Researcher: The binder covers a surface of hydrophobic and aromatic side chains, bordered by lysines and arginines, on a bacterial TNase-like domain-containing protein. It is a 72-residue minibinder with two helices joined by a loop.

The target sequence: MNAFLRGLLPLLLLTSCIWTREAKTYGSFTVANVVRVIDGDTFRVNISGVPPLIGESIPVRLARIDTPELSSENPEVKALALRAKAFTEAALRRAREIRLENTRRDKYFRILADVLIDGEDLSDKLIEAKLAVPYSGGKKATWPLCIAF

The starting binder: DEEERRFYEFLEYVYSRMLRILRRMLREARRELRRWDGPNIRSMLEDLREDLEEMIRITEEVLREVRRELAQ

Here is the predicted structure of the unmutated complex.
Amino acid sequence: MNAFLRGLLPLLLLTSCIWTREAKTYGSFTVANVVRVIDGDTFRVNISGVPPLIGESIPVRLARIDTPELSSENPEVKALALRAKAFTEAALRRAREIRLENTRRDKYFRILADVLIDGEDLSDKLIEAKLAVPYSGGKKATWPLCIAF
Amino acid sequence: DEEERRFYEFLEYVYSRMLRILRRMLREARRELRRWDGPNIRSMLEDLREDLEEMIRITEEVLREVRRELAQ
């Protein structure tokens, strides 16, 4: 085995150590403020009333949906991803109250949640705007066809 | 050879830094568990502590192997 392949083994062990917690819910939390929107279904928040280790600048992923990836090389998919991001940014900016419900971890340092903006589910709004599709952890949708027809 | 040795030295550097960060986070998680009684917050901290303990164990194993290669 050459030197390059021998060196890859330790790196692969670290990447394979990322696993998700299933089924366990941590309940509900109120967002103190939004730190930054990453893409249409992911943004960072500060959570009210919790220690910083679990609540400061924590990435939150919207449950039950998928939005197009900003990293796509397909210009139509990337344009749709930017629209989804802008939609989420505007919704969070206008919000008077943002709640995280049915919270759980899907990665070591990311919270999966239903996100309610002034009582309305953000995931539902993204689907209605044709900027997201339902998703529960299986095969990801093929953009842009999954929303066009 | 010399390229292989430099690669292992890079891995040792990266994993050593990662281990220091993980250990700091674990100490903080344990500190917060002594301070908080709420079941939701405690449940999140306990899961994080367990994950950090596992990540540290795996990182330590990787470092032992890297250092073993460097000692040859």

Modeller: Every structure and outcome here is computed, and none comes from a measurement. Each step is compared with the incumbent, the best design so far.

Researcher: What does Y15I, in the binder's first helix, do?

Modeller: Computed binding stays about level, so the start remains the incumbent. Y15 hydrogen-bonds to the backbone of target P10 and L11 and rests against L11 and L14. Isoleucine makes no lasting contact, which suggests those interactions contribute little.

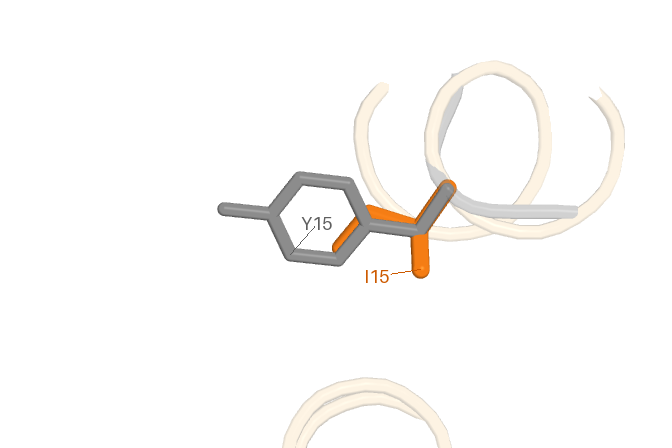
Y15I, with the old side chain gray and the new one orange; target residues, blue in close-ups, are too distant to appear here. These views use one predicted model apiece and draw its polar contacts as dashes; the description keeps to bonds found in a majority of the models.

Researcher: And W36E+M44Q, in the loop and second helix?

Modeller: That is a large predicted loss. W36 lies against target V50 and P51, and M44 against Y26, F29 and I54. The variant cannot be placed reliably. Polar side chains probably suit this greasy patch poorly, but the two effects cannot be separated.

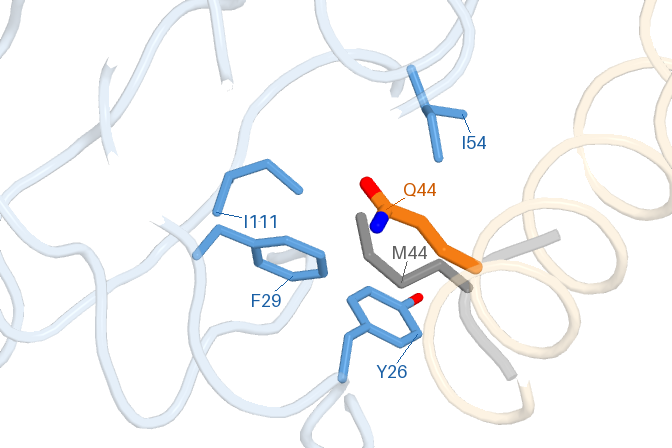
M44Q with target Y26, F29, I54 and I111.

Researcher: What about E54M, further along the second helix?

Modeller: It scores about the same and is not kept. Glutamate touches target W19, whereas methionine touches Y108, an exchange with no evident benefit.

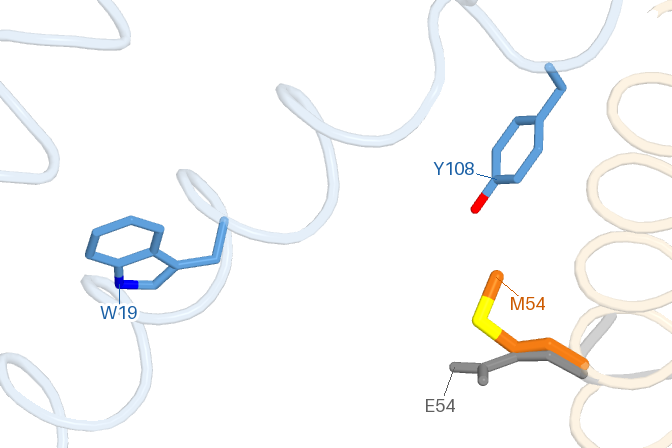
E54M with target W19 and Y108.

Researcher: How does L52A, in the same helix, fare?

Modeller: Computed binding goes up, making this the incumbent. Leucine has no consistent target contact, and alanine only grazes target F109. The binder shifts, however: its D51 reaches target F109, its E54 hydrogen-bonds to Y108, and its I41 meets I54, while some other contacts lapse. The smaller side chain may let the helix settle more favorably.

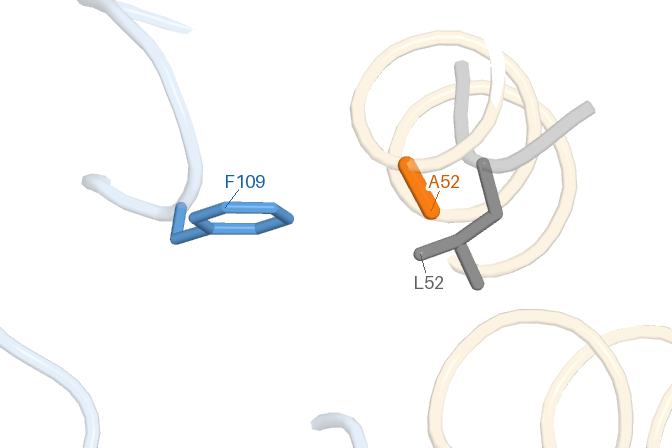
L52A with target F109.

Researcher: What happens with S43E+M44V, neighbors early in the second helix?

Modeller: The pair scores far below the incumbent. S43 hydrogen-bonds to target K24 and touches Y26, while M44 nestles among Y26, F29, I54 and I111. No dependable arrangement emerges for the variant, so its contacts cannot tell us which swap is responsible.

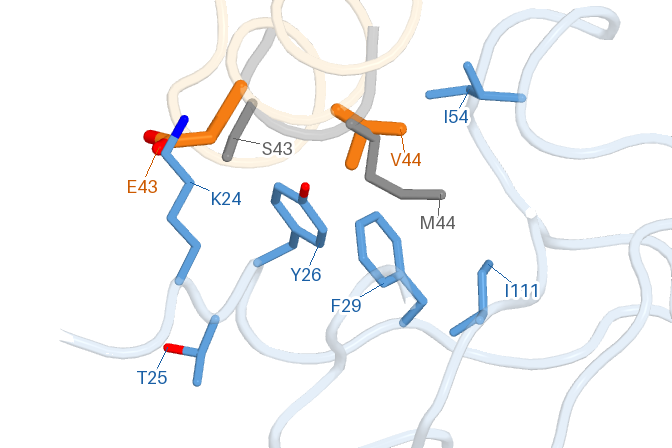
S43E+M44V with target K24, Y26, F29, I54 and I111.

Researcher: And R23Q+M44V, with the first swap in the first helix?

Modeller: Computed binding goes down sharply. Neither residue at binder position 23 holds a target contact. Valine at 44 keeps target Y26 and I54 but loses F29 and I111, and the binder shifts, taking its E54 off Y108. The likely culprit is valine, which lacks methionine's reach, though it is not tested alone.

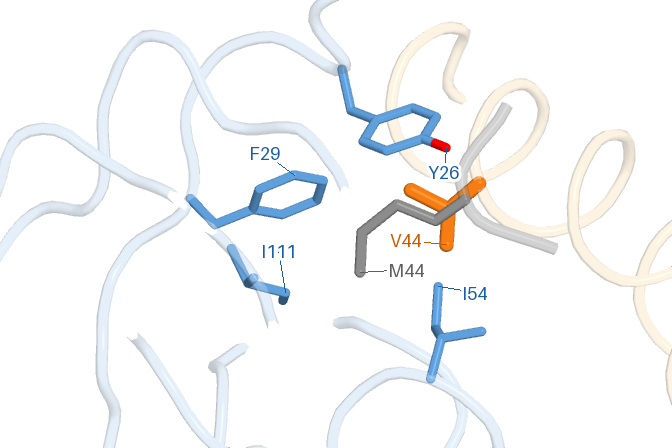
M44V with target Y26, F29, I54 and I111.

Researcher: What does S43E+E54F give?

Modeller: A large predicted loss, with no trustworthy placement of the binder. The swaps remove the side chains that hydrogen-bond to target K24 and Y108, respectively. Either loss could matter, as could the added charge or bulk.

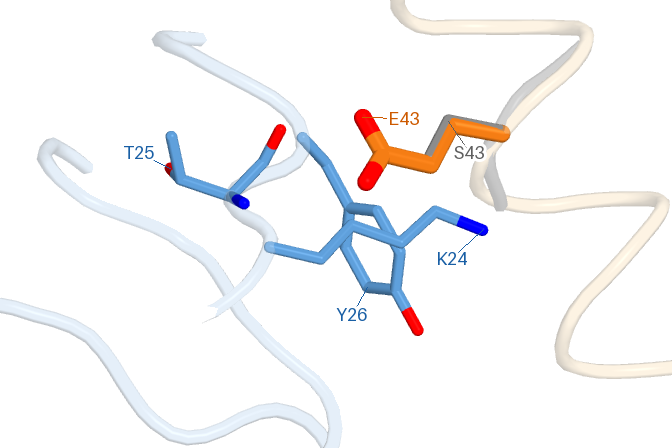
S43E, overlaid on the earlier design's pose, with target K24, T25 and Y26.

Researcher: What about W36E+L48W, in the loop and the middle of the second helix?

Modeller: This pair is predicted to boost binding and becomes the incumbent. E36 gives up the loop's contact with target P51. Where L48 touches only target L53 and F109, W48 also reaches Y26, I54, I58, R110 and I111, and hydrogen-bonds to the L53 backbone. The broad indole ring plausibly fills a hollow while its NH anchors it, although this step does not isolate it.

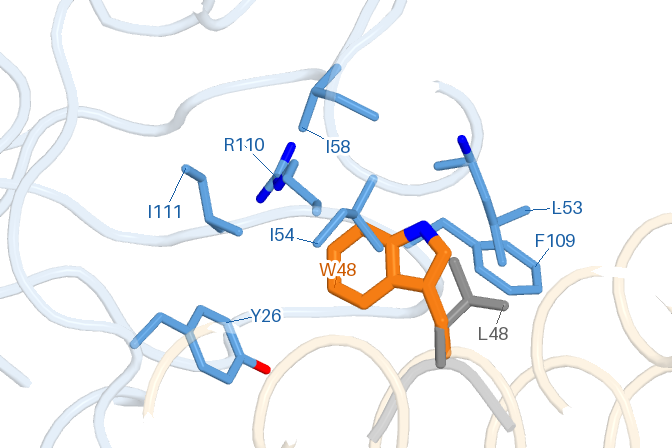
L48W with target Y26, L53, I54, I58, F109, R110 and I111.

Researcher: How does S43E+W48L compare?

Modeller: It is expected to be a much weaker binder. Leucine retreats to target L53 and F109 and cannot make the backbone hydrogen bond. E43 gains a salt bridge to target K24, but binder D47 loses its own, so the glutamate may simply displace an existing partner.

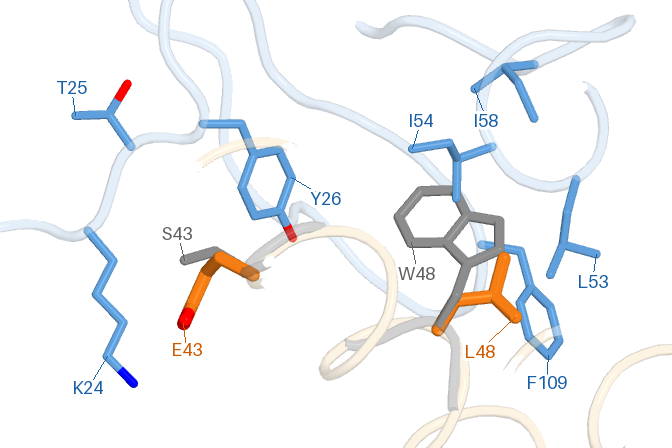
S43E+W48L with target K24, Y26, L53, I54 and F109.

Researcher: And W48L+R49K, at adjacent positions?

Modeller: Computed binding goes down. Neither arginine nor lysine at 49 engages the target steadily. L48 touches target L53, I54 and F109 but lacks tryptophan's wider reach and hydrogen bond, which probably explains the loss. The steeper fall in the previous step hints that S43E has a cost of its own.

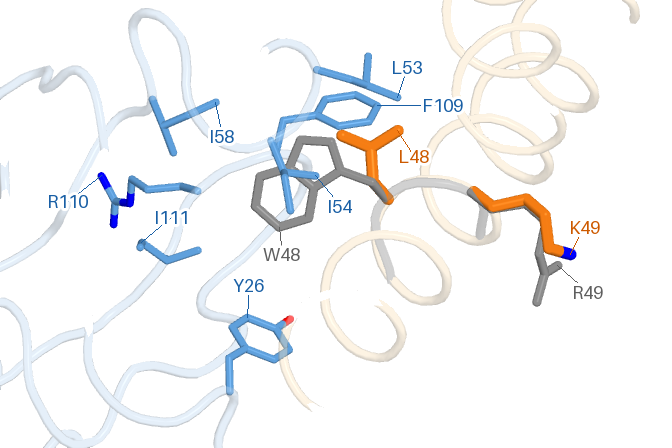
W48L+R49K with target Y26, L53, I54, I58, F109, R110 and I111.

Researcher: What comes of E36W+M55L, in the loop and second helix?

Modeller: A predicted gain, and both swaps are carried forward. The restored W36 lies against target P51 again, where glutamate has no stable contact. L55 keeps methionine's contact with target Y108 and adds F109, and binder M44 regains I111. Both swaps add nonpolar packing, so either or both may be responsible.

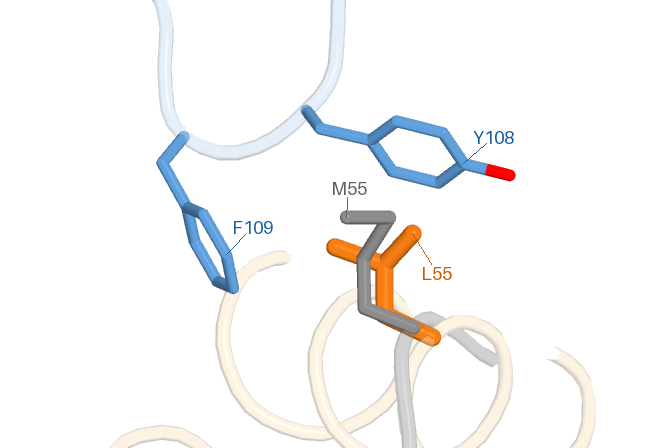
M55L with target Y108 and F109.

Researcher: What about D51L+L55Y, one helical turn apart?

Modeller: They score below the incumbent. D51 forms a salt bridge with target R105 and a hydrogen bond to the F109 backbone; leucine offers neither and only leans on F109. Y55 gains a hydrogen bond to the backbone of target K107 but leaves Y108, as does binder E54. The new bond apparently cannot repay those losses.

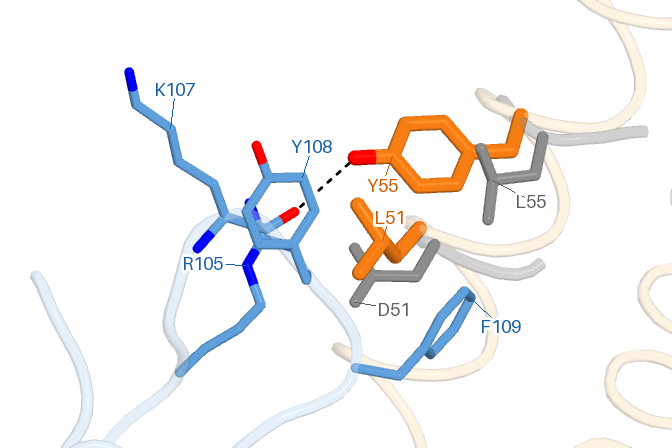
D51L+L55Y with target R105, K107, Y108 and F109.

Researcher: And E32W+D47I, one in each helix?

Modeller: The pair is predicted to diminish binding greatly, and the variant's position on the target is uncertain. In the incumbent, E32 touches target P51, while D47 forms a salt bridge with K24 and a hydrogen bond with Y26. Isoleucine can make neither, but tryptophan's bulk could also be at fault.

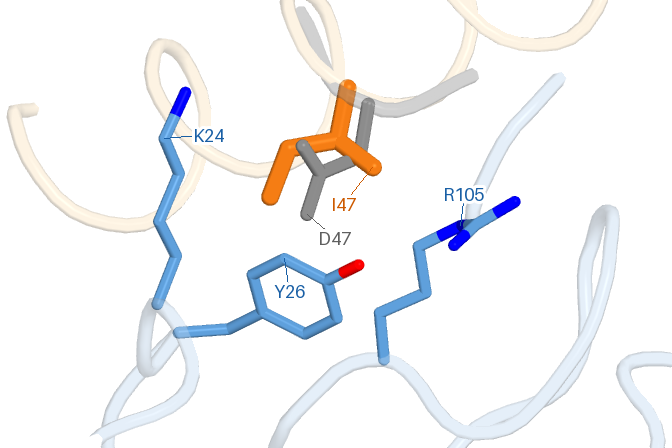
D47I with target K24, Y26 and R105.

Researcher: How does W48L+L55Q do?

Modeller: It scores far below the incumbent. The binder shifts, leaving L48 against just target L53 and R105, while Q55 keeps Y108 but loses F109. Binder L22 and M25 also lose contacts. Shrinking one hydrophobic side chain and making another polar seems to loosen the center of the interface.

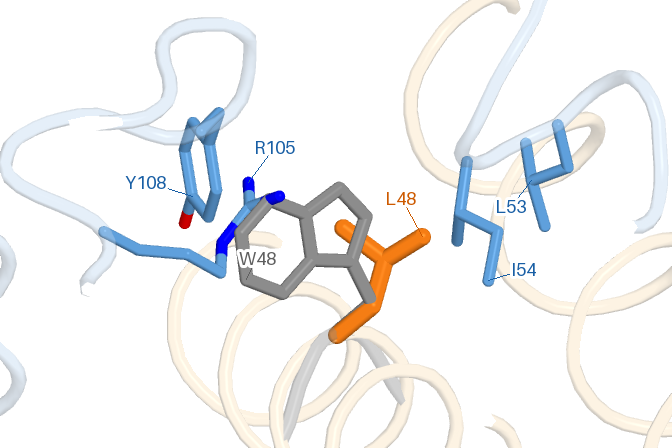
W48L with target L53, I54, R105 and Y108.

Researcher: What does W48H do alone?

Modeller: It gives a predicted loss. Histidine retains target L53, I54 and F109, but not Y26, R110, I111 or the hydrogen bond to the L53 backbone. This isolates tryptophan's advantage and suggests that a smaller aromatic ring cannot span the site.

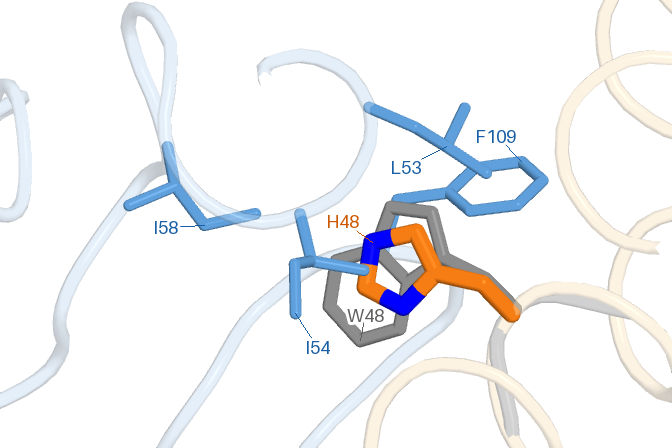
W48H with target L53, I54, I58 and F109.

Researcher: And A29M+I58Y, in the binder's first and second helices?

Modeller: Computed binding goes down steeply. A29 only brushes target L53, whereas methionine presses against L53 and F109. Binder I58 skims target Y108, and tyrosine finds no lasting partner. Meanwhile binder W48 loses target Y26, and E46 loses its salt bridge to K24. Crowding is possible, but the contacts do not clearly explain so large a drop.

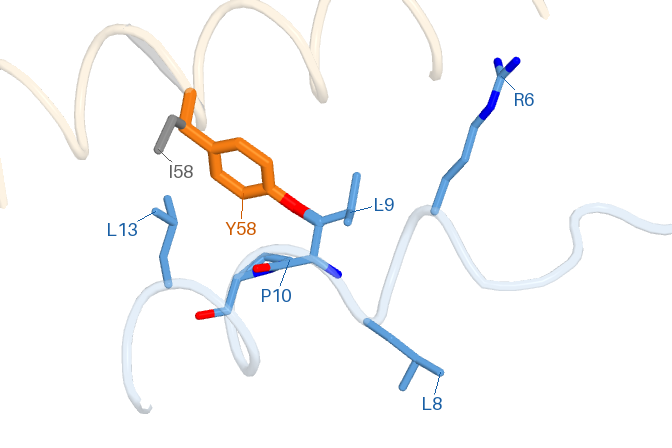
I58Y with target R6, L8, L9, P10 and L13.

Researcher: What about M25L, in the first helix?

Modeller: That variant is expected to be a weaker binder. Methionine spans target L53 and F109; leucine keeps F109 but trades L53 for F149, and binder M44 loses I111. A flexible, unbranched chain may fit here better.

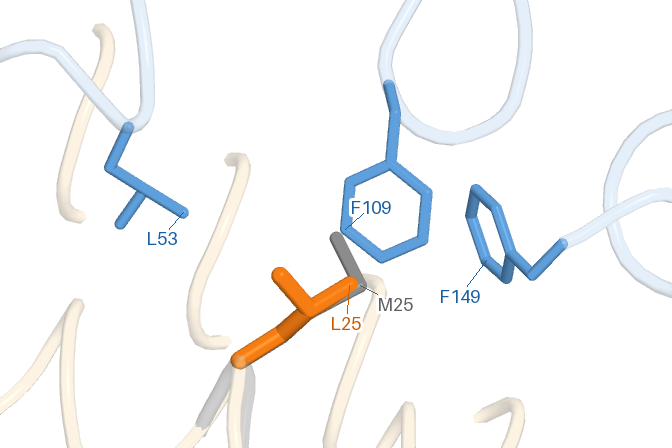
M25L with target L53, F109 and F149.

Researcher: What follows from D47Y+I58L, both in the second helix?

Modeller: They are predicted to diminish binding. Y47 hydrogen-bonds to the backbone of target D106, K107 and R110 but abandons aspartate's links to K24 and Y26. The binder shifts, and its N40 and W48 also leave Y26. Binder position 58 hardly reaches Y108 with either residue. The new bonds seem not to offset the disruption around Y26.

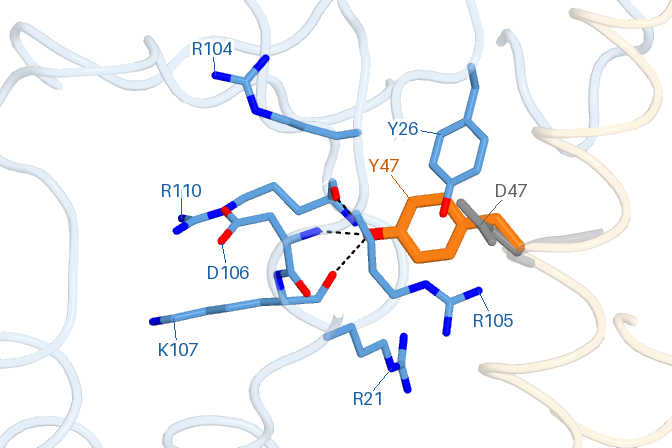
D47Y with target Y26, R105, D106, K107 and R110.

Researcher: And N40H, at the start of the second helix?

Modeller: Computed binding is essentially unchanged, and the incumbent stays. Histidine keeps asparagine's contact with target Y26 and adds G27, while binder M44 loses F29. This edge position appears to tolerate the ring without profiting from it.

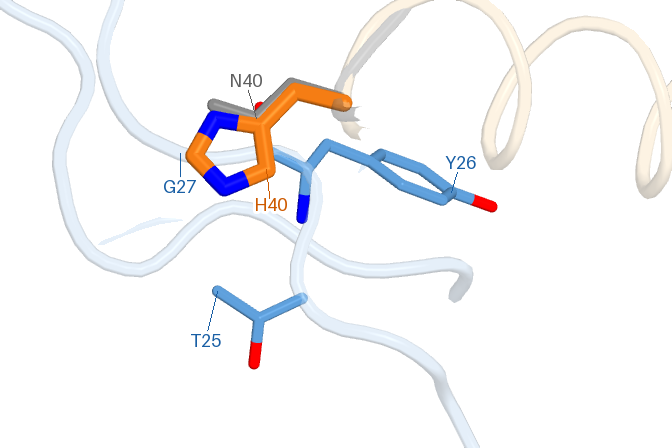
N40H with target T25, Y26 and G27.

Researcher: Which design is best overall?

Modeller: The one carrying L48W+L52A+M55L, with W36 as in the starting binder. In predicted binding it scores far above the start, and its interface is modelled with confidence.

Its sequence: DEEERRFYEFLEYVYSRMLRILRRMLREARRELRRWDGPNIRSMLEDWREDAEELIRITEEVLREVRRELAQ

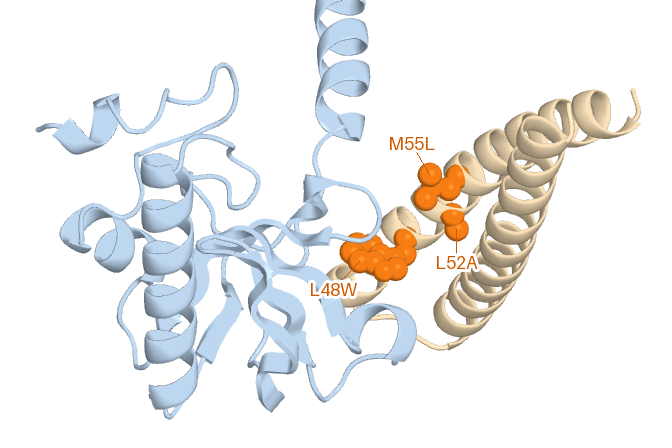
The final complex, with the target pale blue, the binder pale orange and side chains that differ from the start as orange spheres.

Researcher: So what does this target want from a binder?

Modeller: The predictions favor a hydrophobic center carried mainly by the second helix. Tryptophan at binder position 48 spans target Y26, L53, I54 and F109 and hydrogen-bonds to the L53 backbone. Beside it, they favor methionines at 44 and 25 and a small alanine at 52. Leucine at 55, against target Y108 and F109, and tryptophan at 36, against P51, are supported as a pair.

Around that center, the favored designs keep aspartates at 47 and 51, facing target K24 and R105, and serine at 43, although the evidence for these, as for M44, comes from paired swaps. Binder positions 15, 40 and 54 each tolerate the one swap made there alone.

The predictions argue against a smaller residue at 48 or leucine at 25. Less directly, they disfavor valine or glutamine at 44, glutamate at 43, tyrosine or glutamine at 55, added bulk at 29 and 58 together, and hydrophobic or aromatic replacements for those aspartates.